The target is small ribosomal subunit protein uS15.

Target sequence: MDKAKKQELMAKHARHEGDTGSPEVQIALLTERINHLNSHLKEHKKDHHSRRGLLMMVGKRRGLLNYLMREDIERYRAIIKELGLRK

Starting binder: MSPKEEREAFIAAFREKLRRQFEDQAKSPEERRFIKEDMAEALEKLIAEEEDPDEKAMYEKLYRLVEEQ

This is the structural model for those sequences.
Amino acid sequence: MDKAKKQELMAKHARHEGDTGSPEVQIALLTERINHLNSHLKEHKKDHHSRRGLLMMVGKRRGLLNYLMREDIERYRAIIKELGLRK
Amino acid sequence: MSPKEEREAFIAAFREKLRRQFEDQAKSPEERRFIKEDMAEALEKLIAEEEDPDEKAMYEKLYRLVEEQ
């Protein structure tokens, strides 16, 4: 993911100016990386290292979603709707 | 490291990450199911799409590890 795209996602999902680490920002960045890697793997089916990395990112995103749901159900609902993630 | 050794190392690392994640984050049956659901679905897809029998067998082991949580 290039620097400009990362900055765009951070700004879009920031809860306050300068936010680089909130759950929403992290989930959005992981979602973009997961989507990009899914597309990459359709054309590079033998890239086992990236496929293992994809699996790890899915697990990490799910943990962050669970954390957010526990801490603030309305923030959880907002981010899954905004990113098109299933409940 | 050989491909077999790399797969074994990944399985061990995955098992430890699962153990920590479920110990730290899964406080109820609903939270366990919530975390397992996406991981199981991702692994089901990887198993179905993988053509290398050794990699497929690795993903099947990972799937069983997730289901055991």

All structures and outcomes here are computed predictions, and none has been confirmed by experiment.

In the first trial, F10V with F34I ties with the starting design for predicted binding. Binder F10, in helix 1, lies against target R52, L55 and M56, whereas valine reaches only R52. In helix 2, binder F34 touches target R62, L65, N66, M69 and Y76, whereas isoleucine keeps only R62 and loses the backbone hydrogen bond to it. Binder M39 settles onto target L55, which may offset some of the loss. Neither mutation is kept.

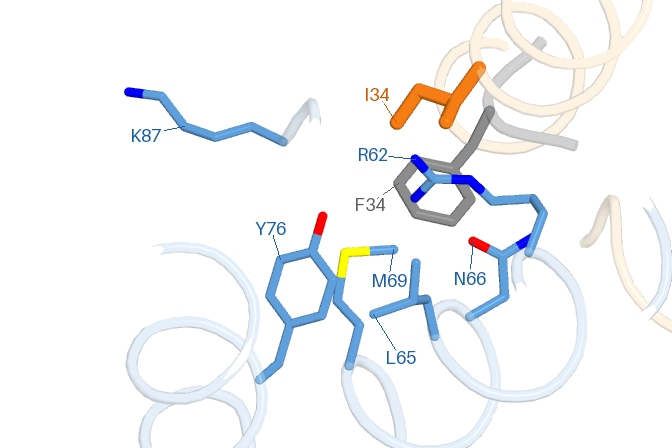
F34I, with the old side chain gray, the new one orange, and target R62, L65, N66, M69, Y76 and K87 blue. Dashes in these pictures mark polar contacts in a single prediction; only those that persist from model to model count as bonds in the text.

Predicted binding falls sharply with E41S and E55L together. Originally, binder E41 in helix 2 forms a salt bridge with target R86, while binder E55 in helix 3 pairs with target R52 and rests on H48. The variant cannot be placed reliably on the target, so there are no new contacts to interpret. Removing both charges may be too costly, but neither mutation can be singled out. Both are dropped.

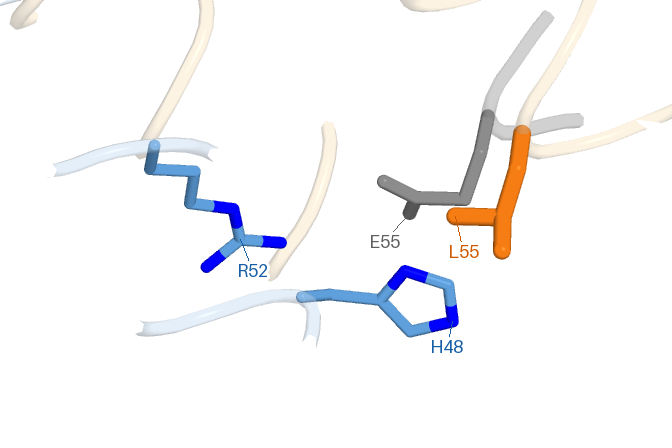
E55L beside target H48 and R52.

E37N is expected to leave binding as is. The glutamate, in helix 2, forms a salt bridge with target R62 and leans on R86; asparagine only grazes R86. That bridge seems dispensable, perhaps because binder D38 also pairs with the same arginines. The binder keeps E37.

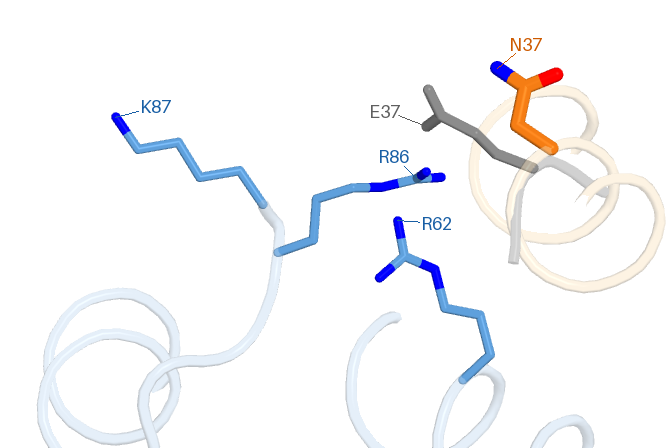
E37N with target R62, R86 and K87.

The next mutation is E31Y, and the outcome is a large decline in predicted binding. This helix 2 position gives up its salt bridge to target R70, and the tyrosine lies on target M69 instead. Aromatic packing apparently cannot replace the charge pair here, so E31 stays.

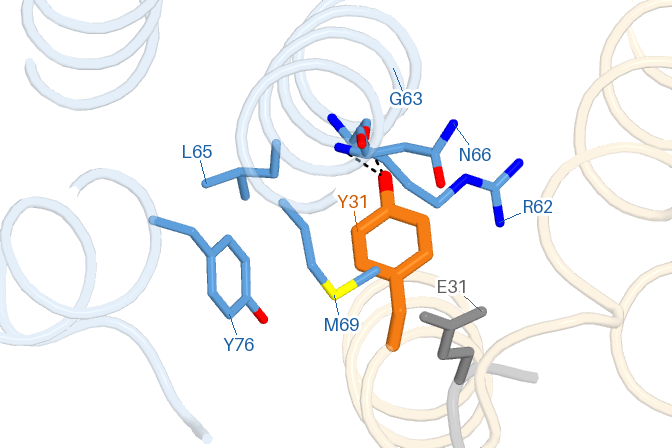
E31Y, with the old binder overlaid on the new pose, near target R62, N66, M69 and Y76.

Against the target, the E41Q variant is predicted to perform on par with the running best. Glutamine has glutamate's shape without its charge, and the bridge to target R86 gives way to no lasting contact. That bridge alone seems to matter little. The mutation is set aside.

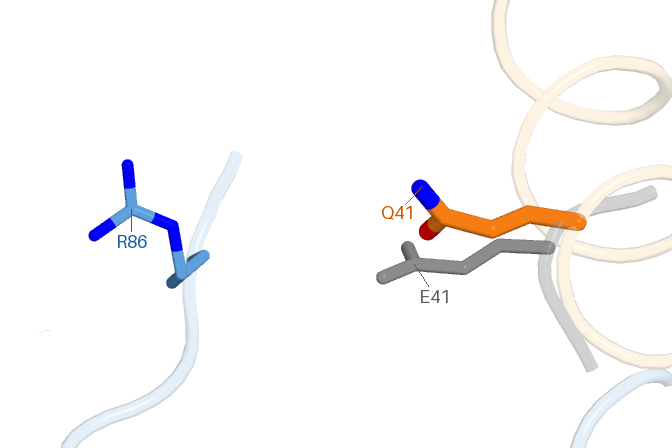
E41Q beside target R86.

Comparing M39L with the running best, the predicted advantage goes to the variant. Methionine at this helix 2 position only brushes target G59, while leucine packs against it, and binder E31 gains contact with target N66. Glycine leaves the target's helical backbone exposed, and a branched hydrophobic side chain may cover it more snugly. M39L is carried forward.

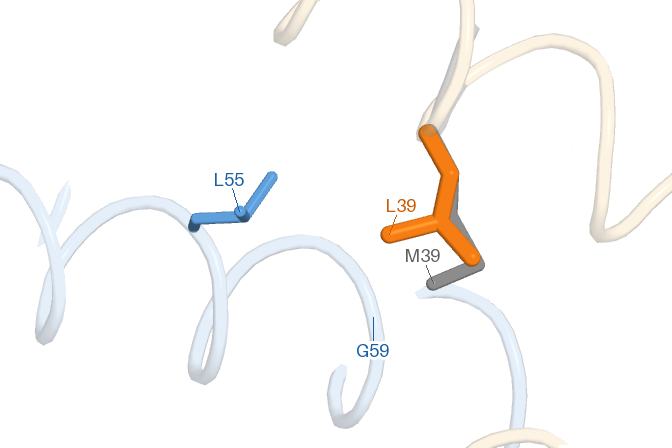
M39L with target L55 and G59.

Modelled binding does not change with D24E. Neither acid at this helix 1 position holds a contact with the target, so the extra methylene has little to act on. Binder R7 comes near the similarly charged target R52, without evident cost. D24 stays.

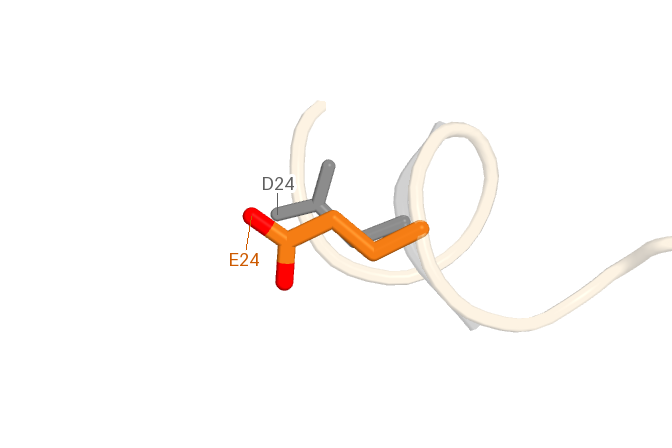
D24E, with no target residue near enough to draw.

E55T is expected to leave binding about where it is. Threonine still rests on target H48 but loses the bridge to R52. Contacts also shift elsewhere: binder K27 meets target R70, for example, while binder F34 leaves target L65. The bridge appears expendable here, though the rearrangement may hide a cost. The mutation is not kept.

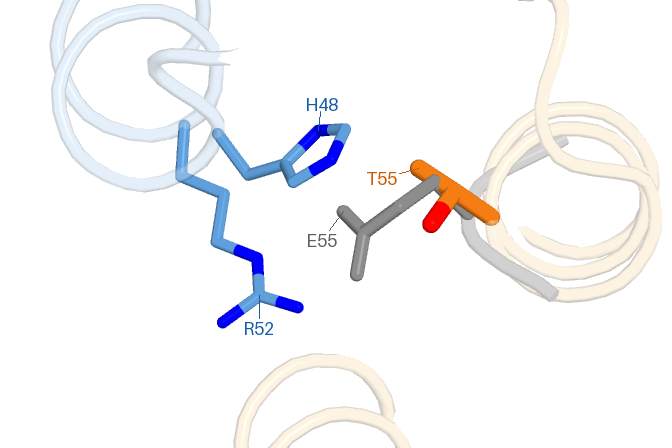
E55T beside target H48 and R52.

The binder next takes Y59K, and predicted binding declines. The tyrosine, in helix 3, lies against target R51. Lysine does too, but brings a positive charge up to the arginine. The salt bridge from binder E50 to target R51 disappears, as does the contact of binder F14 with target L55. Repulsion is a likely cause, and Y59 is retained.

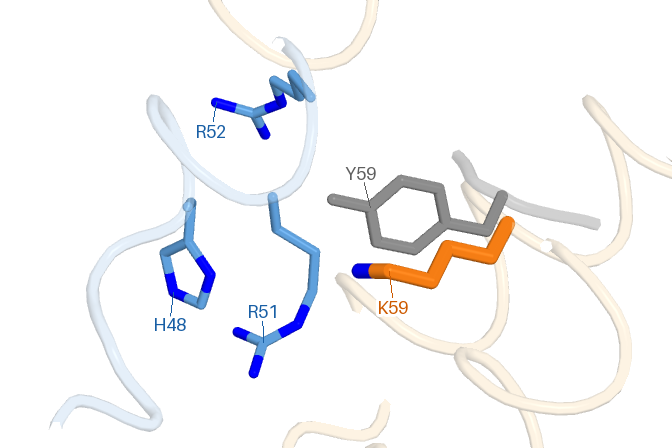
Y59K with target H48, R51 and R52.

The L39F variant performs on par with the running best in the prediction. Phenylalanine covers target G59 just as leucine does, and its extra bulk finds no new partner. Leucine stays.

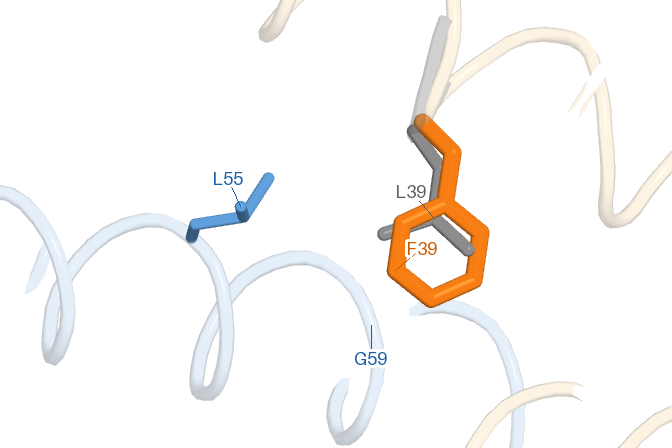
L39F with target L55 and G59.

E41Y against the running best is a predicted tie. Tyrosine trades the salt bridge with target R86 for packing on the same residue. Together with E41Q, this suggests that the position can do without its charge when nothing else changes. E41 remains.

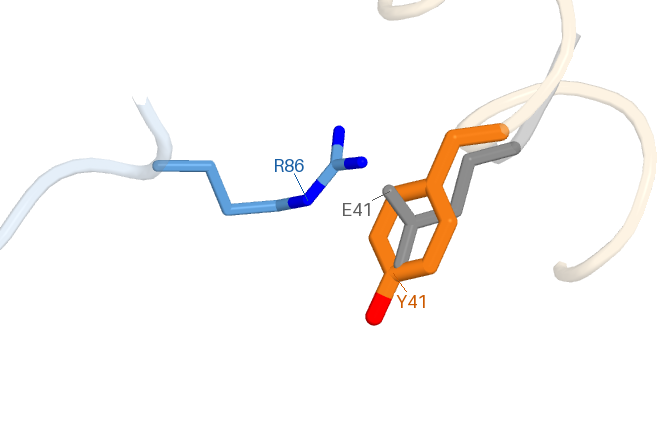
E41Y beside target R86.

For I35V, computed binding is essentially unchanged. The isoleucine, in helix 2, touches target R62 and N66, while the shorter valine reaches only N66. The lost contact seems minor, and the running best stands.

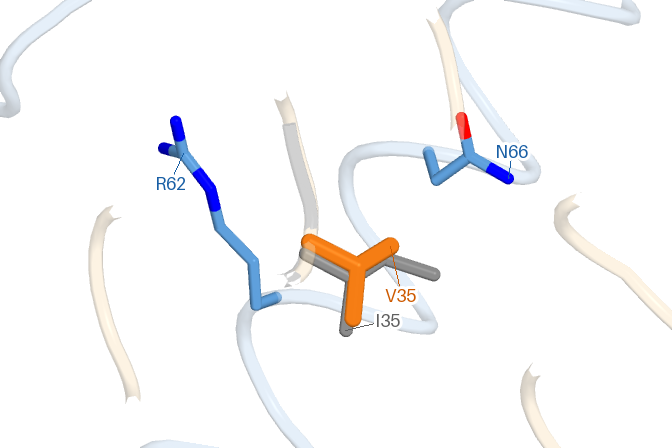
I35V with target R62 and N66.

L46F together with E68A is expected to improve binding. Binder L46, in helix 2, sits on target R51 and L55; phenylalanine keeps both and extends to L54. Binder position 68, in helix 3, has no stable target contact as either residue. Broader hydrophobic coverage by the ring is a plausible explanation, but neither mutation is tested alone. Both are carried forward.

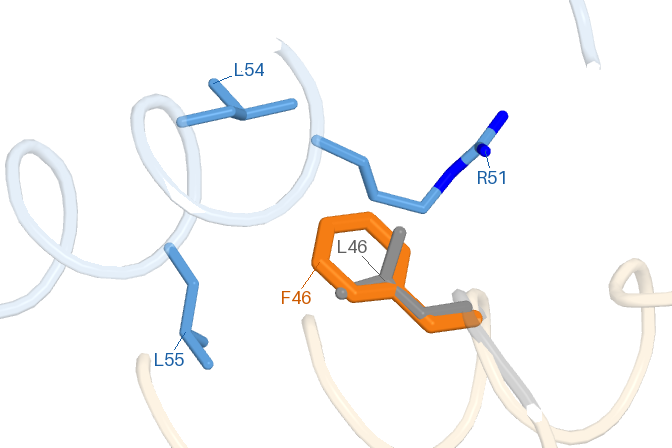
L46F with target R51, L54 and L55.

The next change is F34L, and the outcome is an improvement in predicted binding. Leucine still packs against target R62 and M69, but gives up L65, N66, Y76 and the backbone hydrogen bond to R62. Binder E31 gains a backbone hydrogen bond to target N66, while other contacts go, including the bridge from binder E37 to target R62. These changes, mostly losses, do not readily explain the gain. F34L joins the running best.

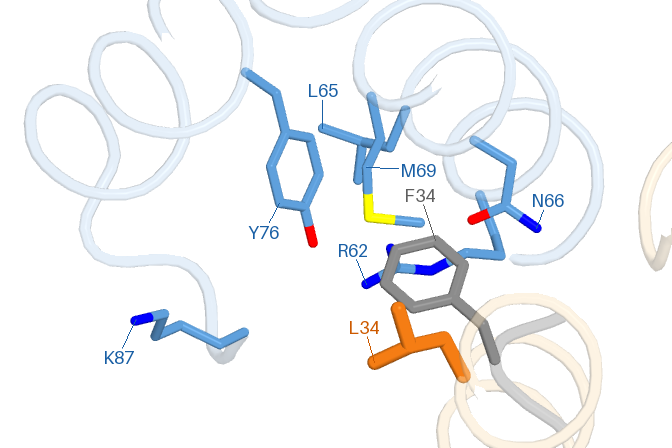
F34L among target R62, L65, N66, M69, Y76 and K87.

Against the target, the variant with Q25Y and E55W is predicted to match the running best. In helix 1, tyrosine preserves the glutamine's contact with target G63 and its backbone hydrogen bond to N66, and adds Y67. Tryptophan keeps target H48 but loses the bridge to R52. Elsewhere, binder E49 pairs with target R51, and binder M58 leaves target R52. Gains and losses may cancel, and neither mutation is kept.

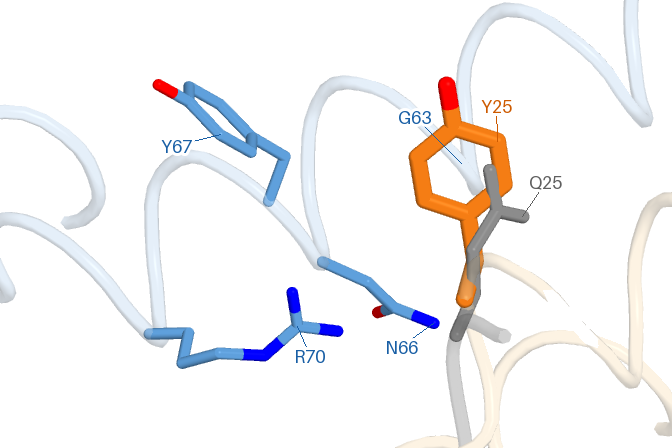
Q25Y with target G63, N66, Y67 and R70.

Between A42D and the running best, the predicted advantage lies with the running best. The alanine, in helix 2, only skims target L55, whereas aspartate forms a salt bridge with target R62. Meanwhile, binder Q21 loses its hydrogen bond to the backbone of target G59, and binder Q25 loses target G63 and N66. Despite new contacts near target K45 and H48, the bridge seems to come at the price of unseating helix 1. A42 stays.

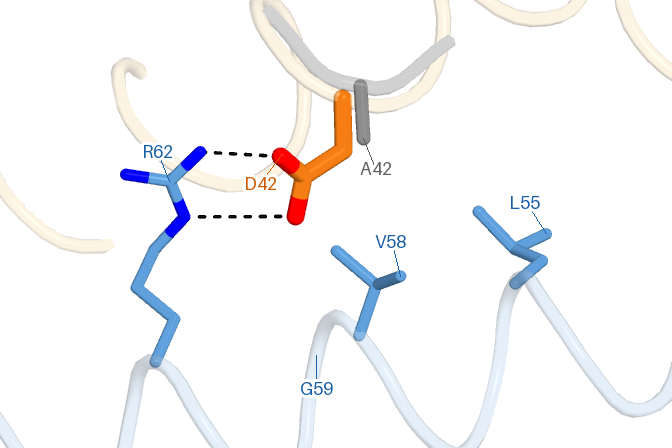
A42D, with the old binder overlaid on the new pose, near target L55, V58, G59 and R62.

The best design overall carries F34L, M39L, L46F and E68A. It is predicted to bind far better than the start, and its interface is modelled with confidence.

Final binder: MSPKEEREAFIAAFREKLRRQFEDQAKSPEERRLIKEDLAEALEKFIAEEEDPDEKAMYEKLYRLVEAQ

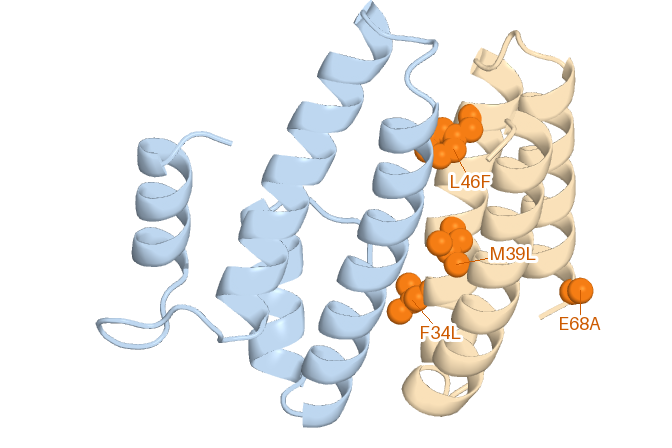
The final complex, with the target pale blue, the binder pale orange, and side chains that differ from the start as orange spheres.

The predictions favor a binder that covers the target's hydrophobic patch at L54, L55 and M56 and meets the surrounding arginines with acids. Binder F10, F14, L43 and F46 supply the nonpolar surface, though the benefit of F46 is seen only alongside E68A. At binder position 39, facing target G59, leucine does better than methionine, and phenylalanine adds nothing further. At binder position 34, against target R62 and M69, leucine is preferred to phenylalanine. Binder Q21 and Q25 hold helix 1 to the target through hydrogen bonds.

Among the binder's acids, E31, paired with target R70, has the strongest support. Binder D38 and E50 pair with target R62 and R51 but are untested. Binder E37, E41 and E55 can each lose their charge individually, yet E41S with E55L is strongly disfavored. The predictions also argue against tyrosine at binder position 31, a positive charge at 59 beside target R51, and aspartate in place of the small alanine at 42, where a new salt bridge comes with the loss of existing hydrogen bonds.